The starting design is a 64-residue minibinder that lays two helices and their adjoining loops against isopentenyl-diphosphate Delta-isomerase from Corynebacterium. All structures and binding outcomes here come from a prediction model, not from measurement.

Target sequence: MTDVVVLSDPLGNPIGTALKATVHTTDTPLHLAFSCYVFNTQGQLLITRRALGKKTWPGVWTNSACGHLAPKESAREAVLRWVPHELGVSRVEDLCVGIADFEYKATDSSGVVEWEICPVFMALCEEEINPEKSEVDSFSWVHPAQLFDAVDATPFVFSPWMVKQLRDENFRAKLRDFATKHCR

Starting binder sequence: VRRRRRRGETPREREIRRSRILRRFGVSEILEGLLGRFDFDEEDRRFLRRAAEREERRERRRRR

Folding the sequences together gives this model.
Amino acid sequence: MTDVVVLSDPLGNPIGTALKATVHTTDTPLHLAFSCYVFNTQGQLLITRRALGKKTWPGVWTNSACGHLAPKESAREAVLRWVPHELGVSRVEDLCVGIADFEYKATDSSGVVEWEICPVFMALCEEEINPEKSEVDSFSWVHPAQLFDAVDATPFVFSPWMVKQLRDENFRAKLRDFATKHCR
Amino acid sequence: VRRRRRRGETPREREIRRSRILRRFGVSEILEGLLGRFDFDEEDRRFLRRAAEREERRERRRRR
Repeated sequence: MTDVVVLSDPLGNPIGTALKATVHTTDTPLHLAFSCYVFNTQGQLLITRRALGKKTWPGVWTNSACGHLAPKESAREAVLRWVPHELGVSRVEDLCVGIADFEYKATDSSGVVEWEICPVFMALCEEEINPEKSEVDSFSWVHPAQLFDAVDATPFVFSPWMVKQLRDENFRAKLRDFATKHCR
Repeated sequence: VRRRRRRGETPREREIRRSRILRRFGVSEILEGLLGRFDFDEEDRRFLRRAAEREERRERRRRR
């Protein structure tokens, strides 16, 4: 199957598809995606560095995993399909919503635009990760407070969507609560 | 301590946000999971619950 993204109108209605390989230009249409923040059982949150071959923001540090929705796929279904694949695990657990409505539009230094309706999730992973090298260059497990301080101090180091997501103090509280809930 | 929610949100922004939630999450996700685990204000909860219940009834009729 050809890999596609689902295009959206401003209200979130699906209005068609576009080829994933060519959708990102200087005039990228609004499409459907997700972000996911993955925790271990030690109270730590996974951050990843985007693979150097990524079209947008190559080599940039960001949240645990991002992906696009397939046609007729719910956001939850997309997370459960893609995140295990990207992180090289069999599954993630306790999938919760962090930000139910999130949209961003950003332009990287090459002029390529990203524009997504992109609900944000949290999940637990009890397995050792072995991420897909085509998606993830490197990774680190960090405590949420350390990430929050780093993003506040040097936001330009991180992806613009993670910076924007972590400006939401309610979301920060949910991340702390999720880490504590699963810390053993 | 009061939770800060959506201060400065216009009615149009609220409509867009609510529509996106309804479009991005399945009916059962909204009714059984999202509203119980997500921090919505009372107006959002009432709106989203009623909208999801209407869609659930329409889905049941289509399956008949």

On the binder's first helix, I16, S19, R23 and R24 follow the target loop around L11, G12 and N13, while R20 forms salt bridges with target D101 and E103. Binder F25 rests on a hydrophobic patch made of target V97, A100, P119 and F121. On the second helix, E29 lies against target R76, and beyond it binder F38 and F40 return to the patch.

The first design pairs R3→I with R37→M, and it comes out behind in the prediction. Neither arginine, one in a loop and one in the second helix, has a steady partner on the target. The variant cannot be placed reliably, so contacts offer no explanation and neither edit can be singled out.

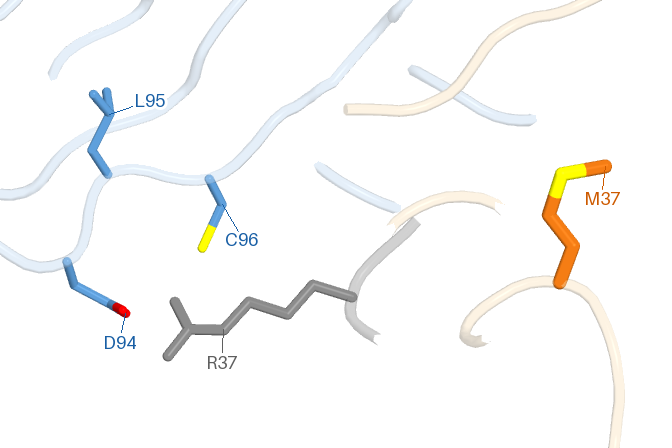
R37→M near target D94, L95 and C96, overlaid on the earlier pose, with the old side chain gray, the new one orange and target residues blue. Here and below, any dashes link polar atoms that lie close in one sampled model; a bond that most other predictions lack is treated as absent in the text.

S19→R, in the first helix, is predicted to be deleterious. The serine sits against target L11 and hydrogen-bonds to its backbone. Arginine may be too long for such close quarters, although the variant's position is too uncertain to show this.

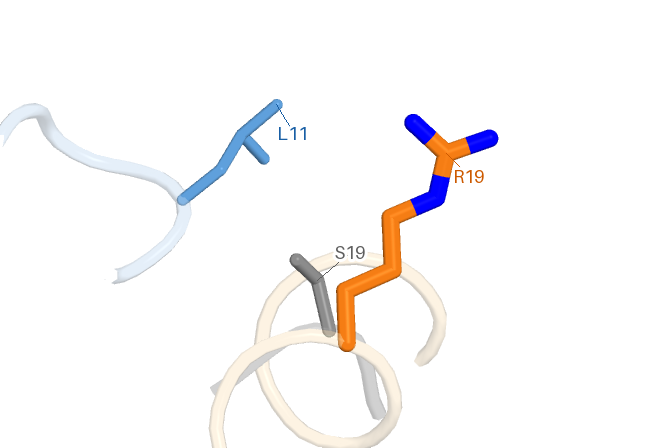
S19→R beside target L11, overlaid on the earlier pose.

With R37→D, the modelled interface improves, and this becomes the working design. The aspartate settles against target V97, where arginine makes no lasting contact, while binder F38 loses touch with target K174. Since the earlier design with methionine here fell behind, the gain may owe more to a short, acidic side chain than to removing arginine, though that design carried a second edit.

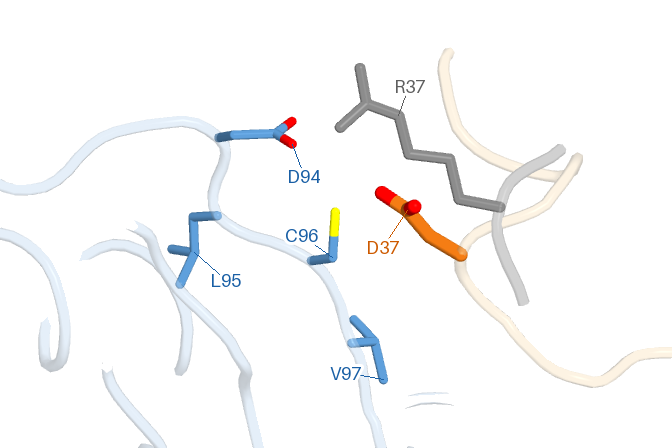
R37→D with target D94, L95 and C96.

The next design carries R24→Y, at the end of the first helix, and is predicted to bind more weakly. Tyrosine adds contacts with target L69, A75 and I117 and hydrogen bonds to the backbone of A33 and I117, but gives up arginine's bond to the G12 backbone. A rigid ring may be awkward here, however much it touches.

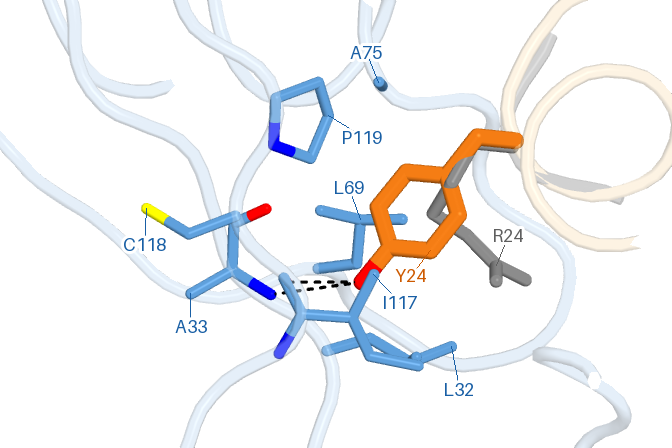
R24→Y among target L32, A33, L69, A75, I117 and P119.

After R20→K, the modelled interface deteriorates sharply. The arginine bridges target D101 and E103, lies against I117 and hydrogen-bonds to the P10 backbone, whereas the lysine variant has no dependable placement. Charge is preserved, so the likely loss is arginine's flat guanidinium group, which can engage several partners at once.

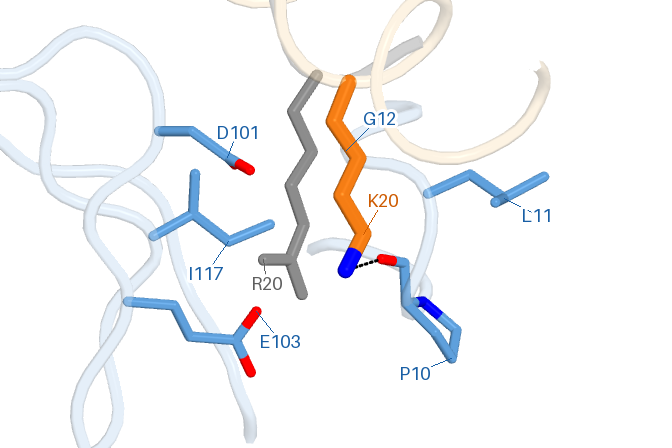
R20→K with target P10, L11, D101, E103 and I117.

R17→E, one helical turn away, comes out far behind in the prediction. The arginine rests against target D101, and with glutamate the model finds no convincing arrangement. Repulsion between the new carboxylate and this acidic part of the target is a plausible cause.

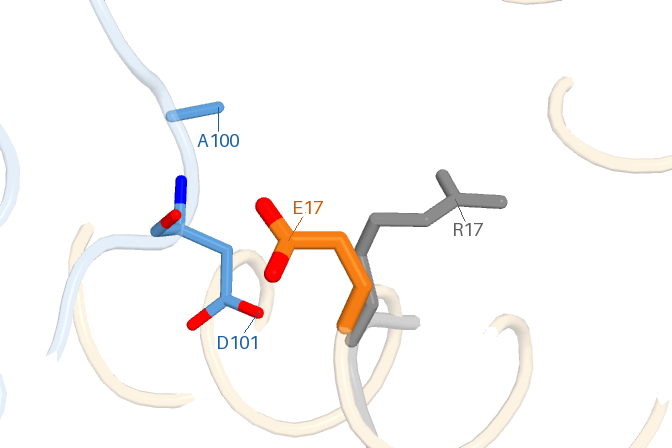
R17→E near target A100 and D101, overlaid on the earlier pose.

In the loop between the helices, F25→W is predicted to be deleterious. Tryptophan keeps phenylalanine's contacts with target V97 and F121 but loses A100 and P119. The larger ring probably fits this patch less comfortably, and the working design keeps F25.

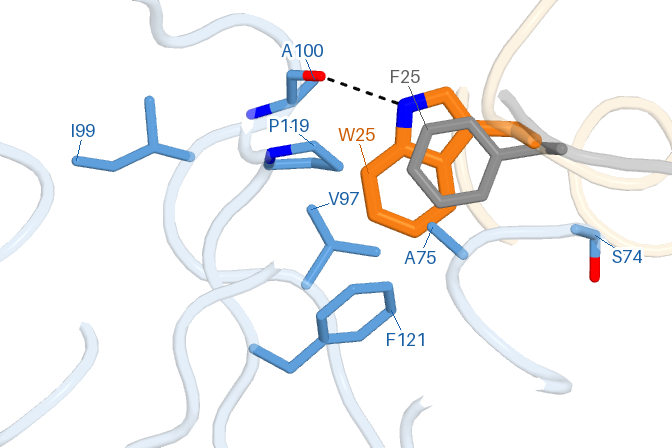
F25→W with target V97, A100, P119 and F121.

Together, R23→N and R24→S are predicted to be beneficial, and both enter the working design. Asparagine preserves the contacts with target G12 and N13 and adds a hydrogen bond to the L11 backbone. Serine sheds the old side-chain contacts, keeping only the backbone-to-backbone bond with target A75. Elsewhere, binder L34 replaces F38 against target V97, and binder D39 gains a salt bridge to target K174. Shorter side chains may let the helix seat better, but the credit cannot be divided between the edits.

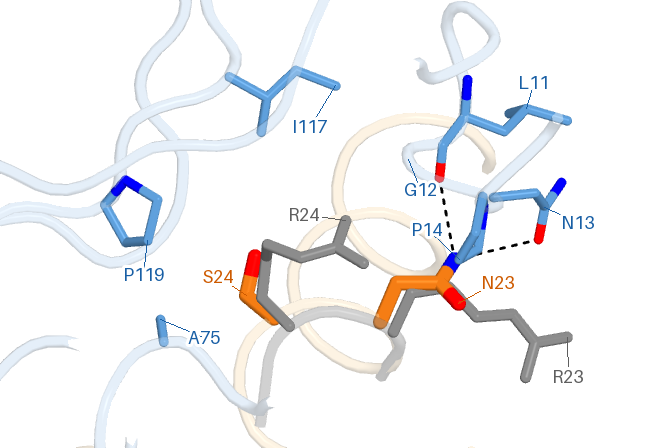
R23→N and R24→S with target L11, G12, N13 and A75.

S24→Q is predicted to be neutral, so serine stays. Glutamine recovers the hydrogen bond to the target's G12 backbone and the contact with L32 that arginine made, and contacts shift around the binder's second helix. These extra interactions appear to be dispensable.

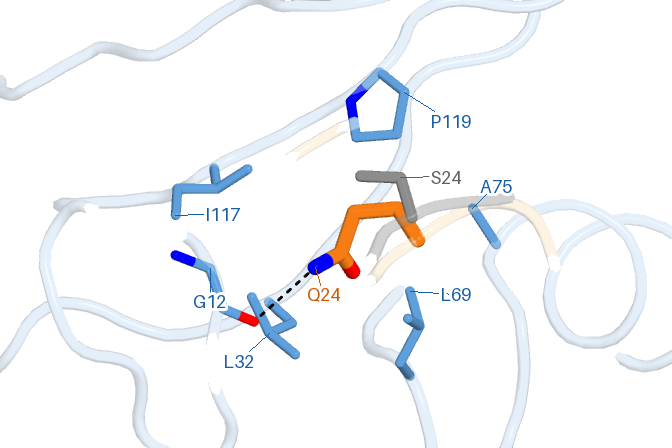
S24→Q with target G12, L32 and A75.

With G33→W, in the second helix, the design is predicted to bind much more tightly and becomes the working design. Glycine makes no steady contact, whereas tryptophan lies against target R76 and V97. Its broad ring probably covers nonpolar surface left open before, and replacing glycine may also steady the helix. Binder E29 gains a hydrogen bond to target S74 but draws near the like-charged E77, and binder F25 lets go of target A100 and P119.

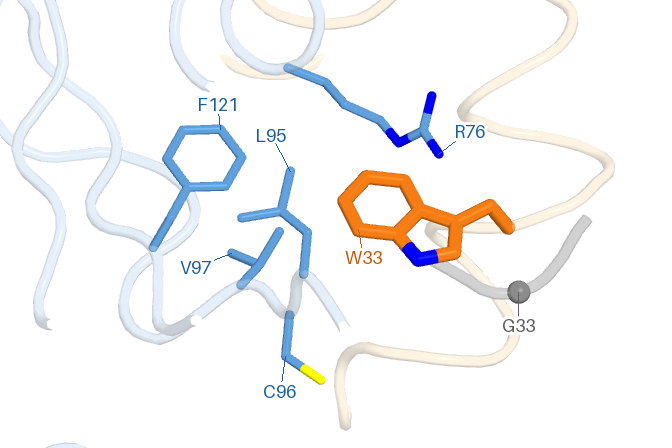
G33→W with target R76, C96, V97 and F121.

E29→A, on the same helix, is predicted to be strongly deleterious. Alanine removes the possible repulsion from target E77, but also the side chain that bonds to S74 and leans on R76. The variant has no trustworthy placement, which suggests that those interactions outweigh the nearby negative charge.

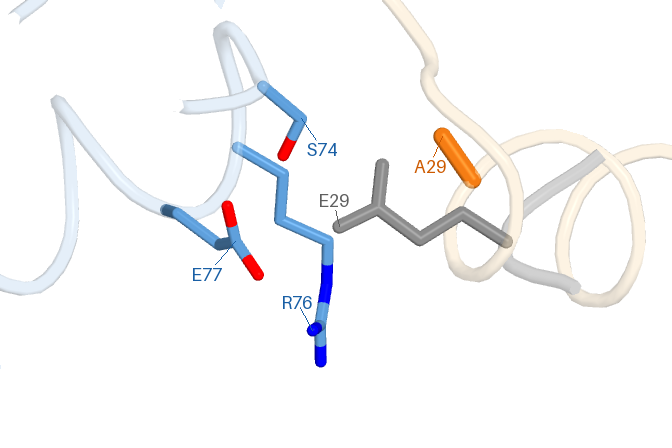
E29→A near target S74, R76 and E77, overlaid on the earlier pose.

The design with S24→L comes out far behind in the prediction. Leucine keeps the backbone bond to target A75 and reaches I117 and P119, but binder E29 loses target S74, and binder I21 loses target D101. Like tyrosine before it, a bulky, largely nonpolar group pressing toward I117 may shift the binder, whereas small or flexible polar groups are accommodated.

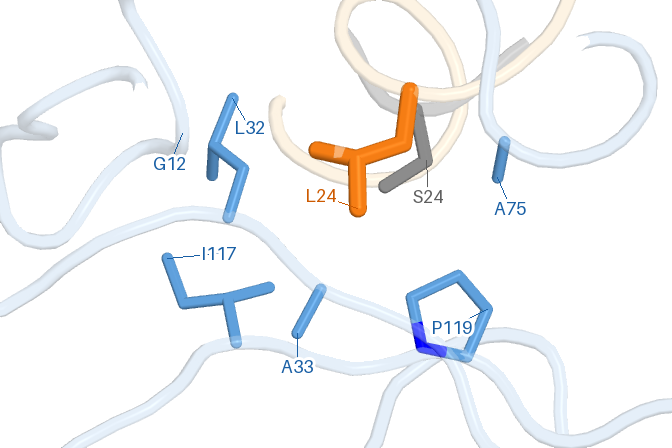
S24→L with target A75, I117 and P119.

When S19→A is combined with W33→T, the modelled interface deteriorates greatly. Alanine still touches target L11 but loses the hydrogen bond to its backbone, and threonine holds neither R76 nor V97. The earlier gain from tryptophan alone makes its removal a likely contributor, though the effect of alanine is not isolated.

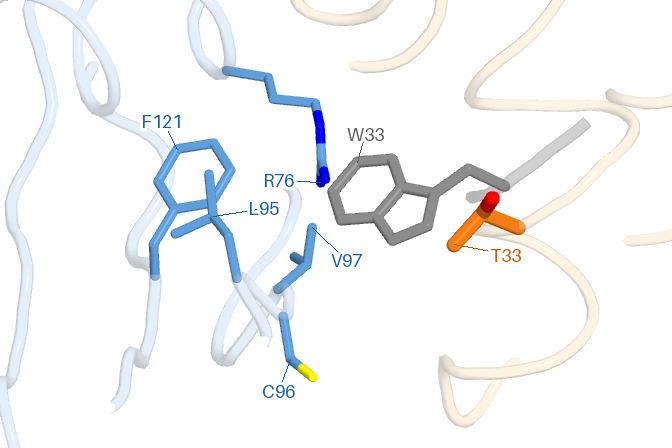
W33→T with target R76, C96, V97 and F121.

With D37→W, the binder is predicted to bind far more weakly. In the working design, the aspartate touches target C96 and hydrogen-bonds to the V97 backbone. Tryptophan keeps only the C96 contact, and the salt bridge from binder D39 to target K174 also disappears. This stretch of target strand seems to need a compact hydrogen-bond acceptor more than added bulk.

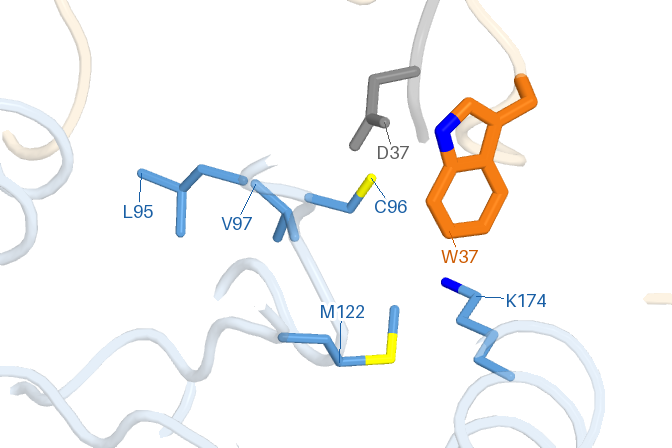
D37→W with target C96, V97 and K174.

The pairing of R12→K and D39→Q is predicted to be highly deleterious. In the first helix, R12 only grazes target L11, and lysine makes no steady contact. In the loop, glutamine trades the salt bridge with target K174 for packing and a backbone hydrogen bond at A100, while binder D37 loses its hold on target C96 and V97. The larger contact changes point toward position 39, but neither edit is tested alone.

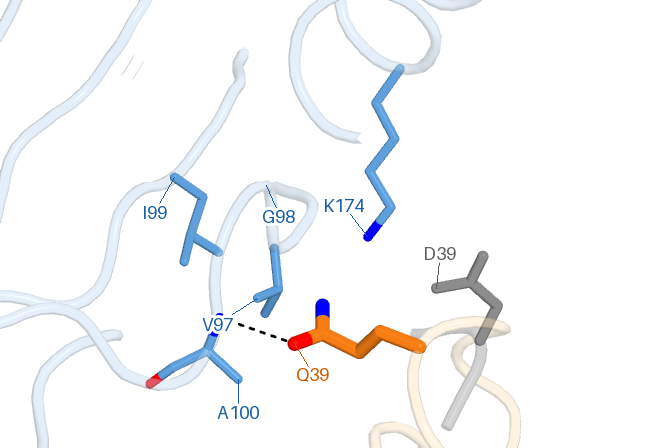
D39→Q with target V97, A100 and K174.

The best design overall carries R23→N, R24→S, G33→W and R37→D. Its interface is modelled with confidence, and it comes out far ahead of the start in the prediction.

Final binder sequence: VRRRRRRGETPREREIRRSRILNSFGVSEILEWLLGDFDFDEEDRRFLRRAAEREERRERRRRR

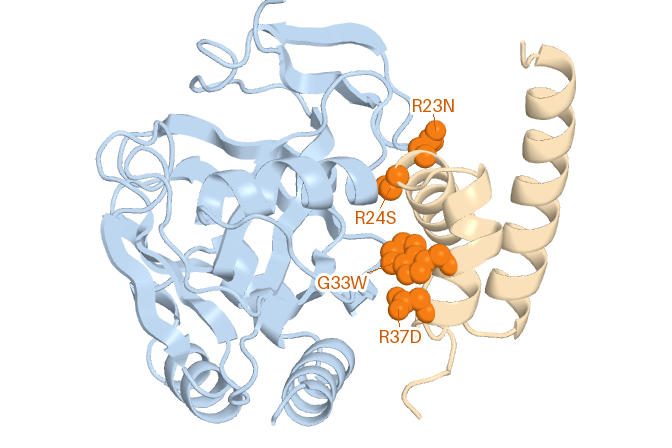
The whole final complex, with the target pale blue, the binder pale orange and the side chains that differ from the start as orange spheres.

Against this target, the predictions favor arginines at binder positions 17 and 20, facing the acidic area around target D101 and E103. They favor small polar residues along the same helix: S19 and N23 to bond with the target's L11 loop, and serine or the longer glutamine at 24. Around target V97, they prefer phenylalanine at binder position 25 and tryptophan at 33. Acidic side chains complete the interface, with binder E29 meeting target S74 and R76, D37 meeting the target's V97 backbone and, less certainly, D39 meeting target K174. They disfavor a negative charge at 17, arginine at 19, lysine at 20, alanine at 29, a larger ring at 25, and bulky nonpolar groups at 24 or 37.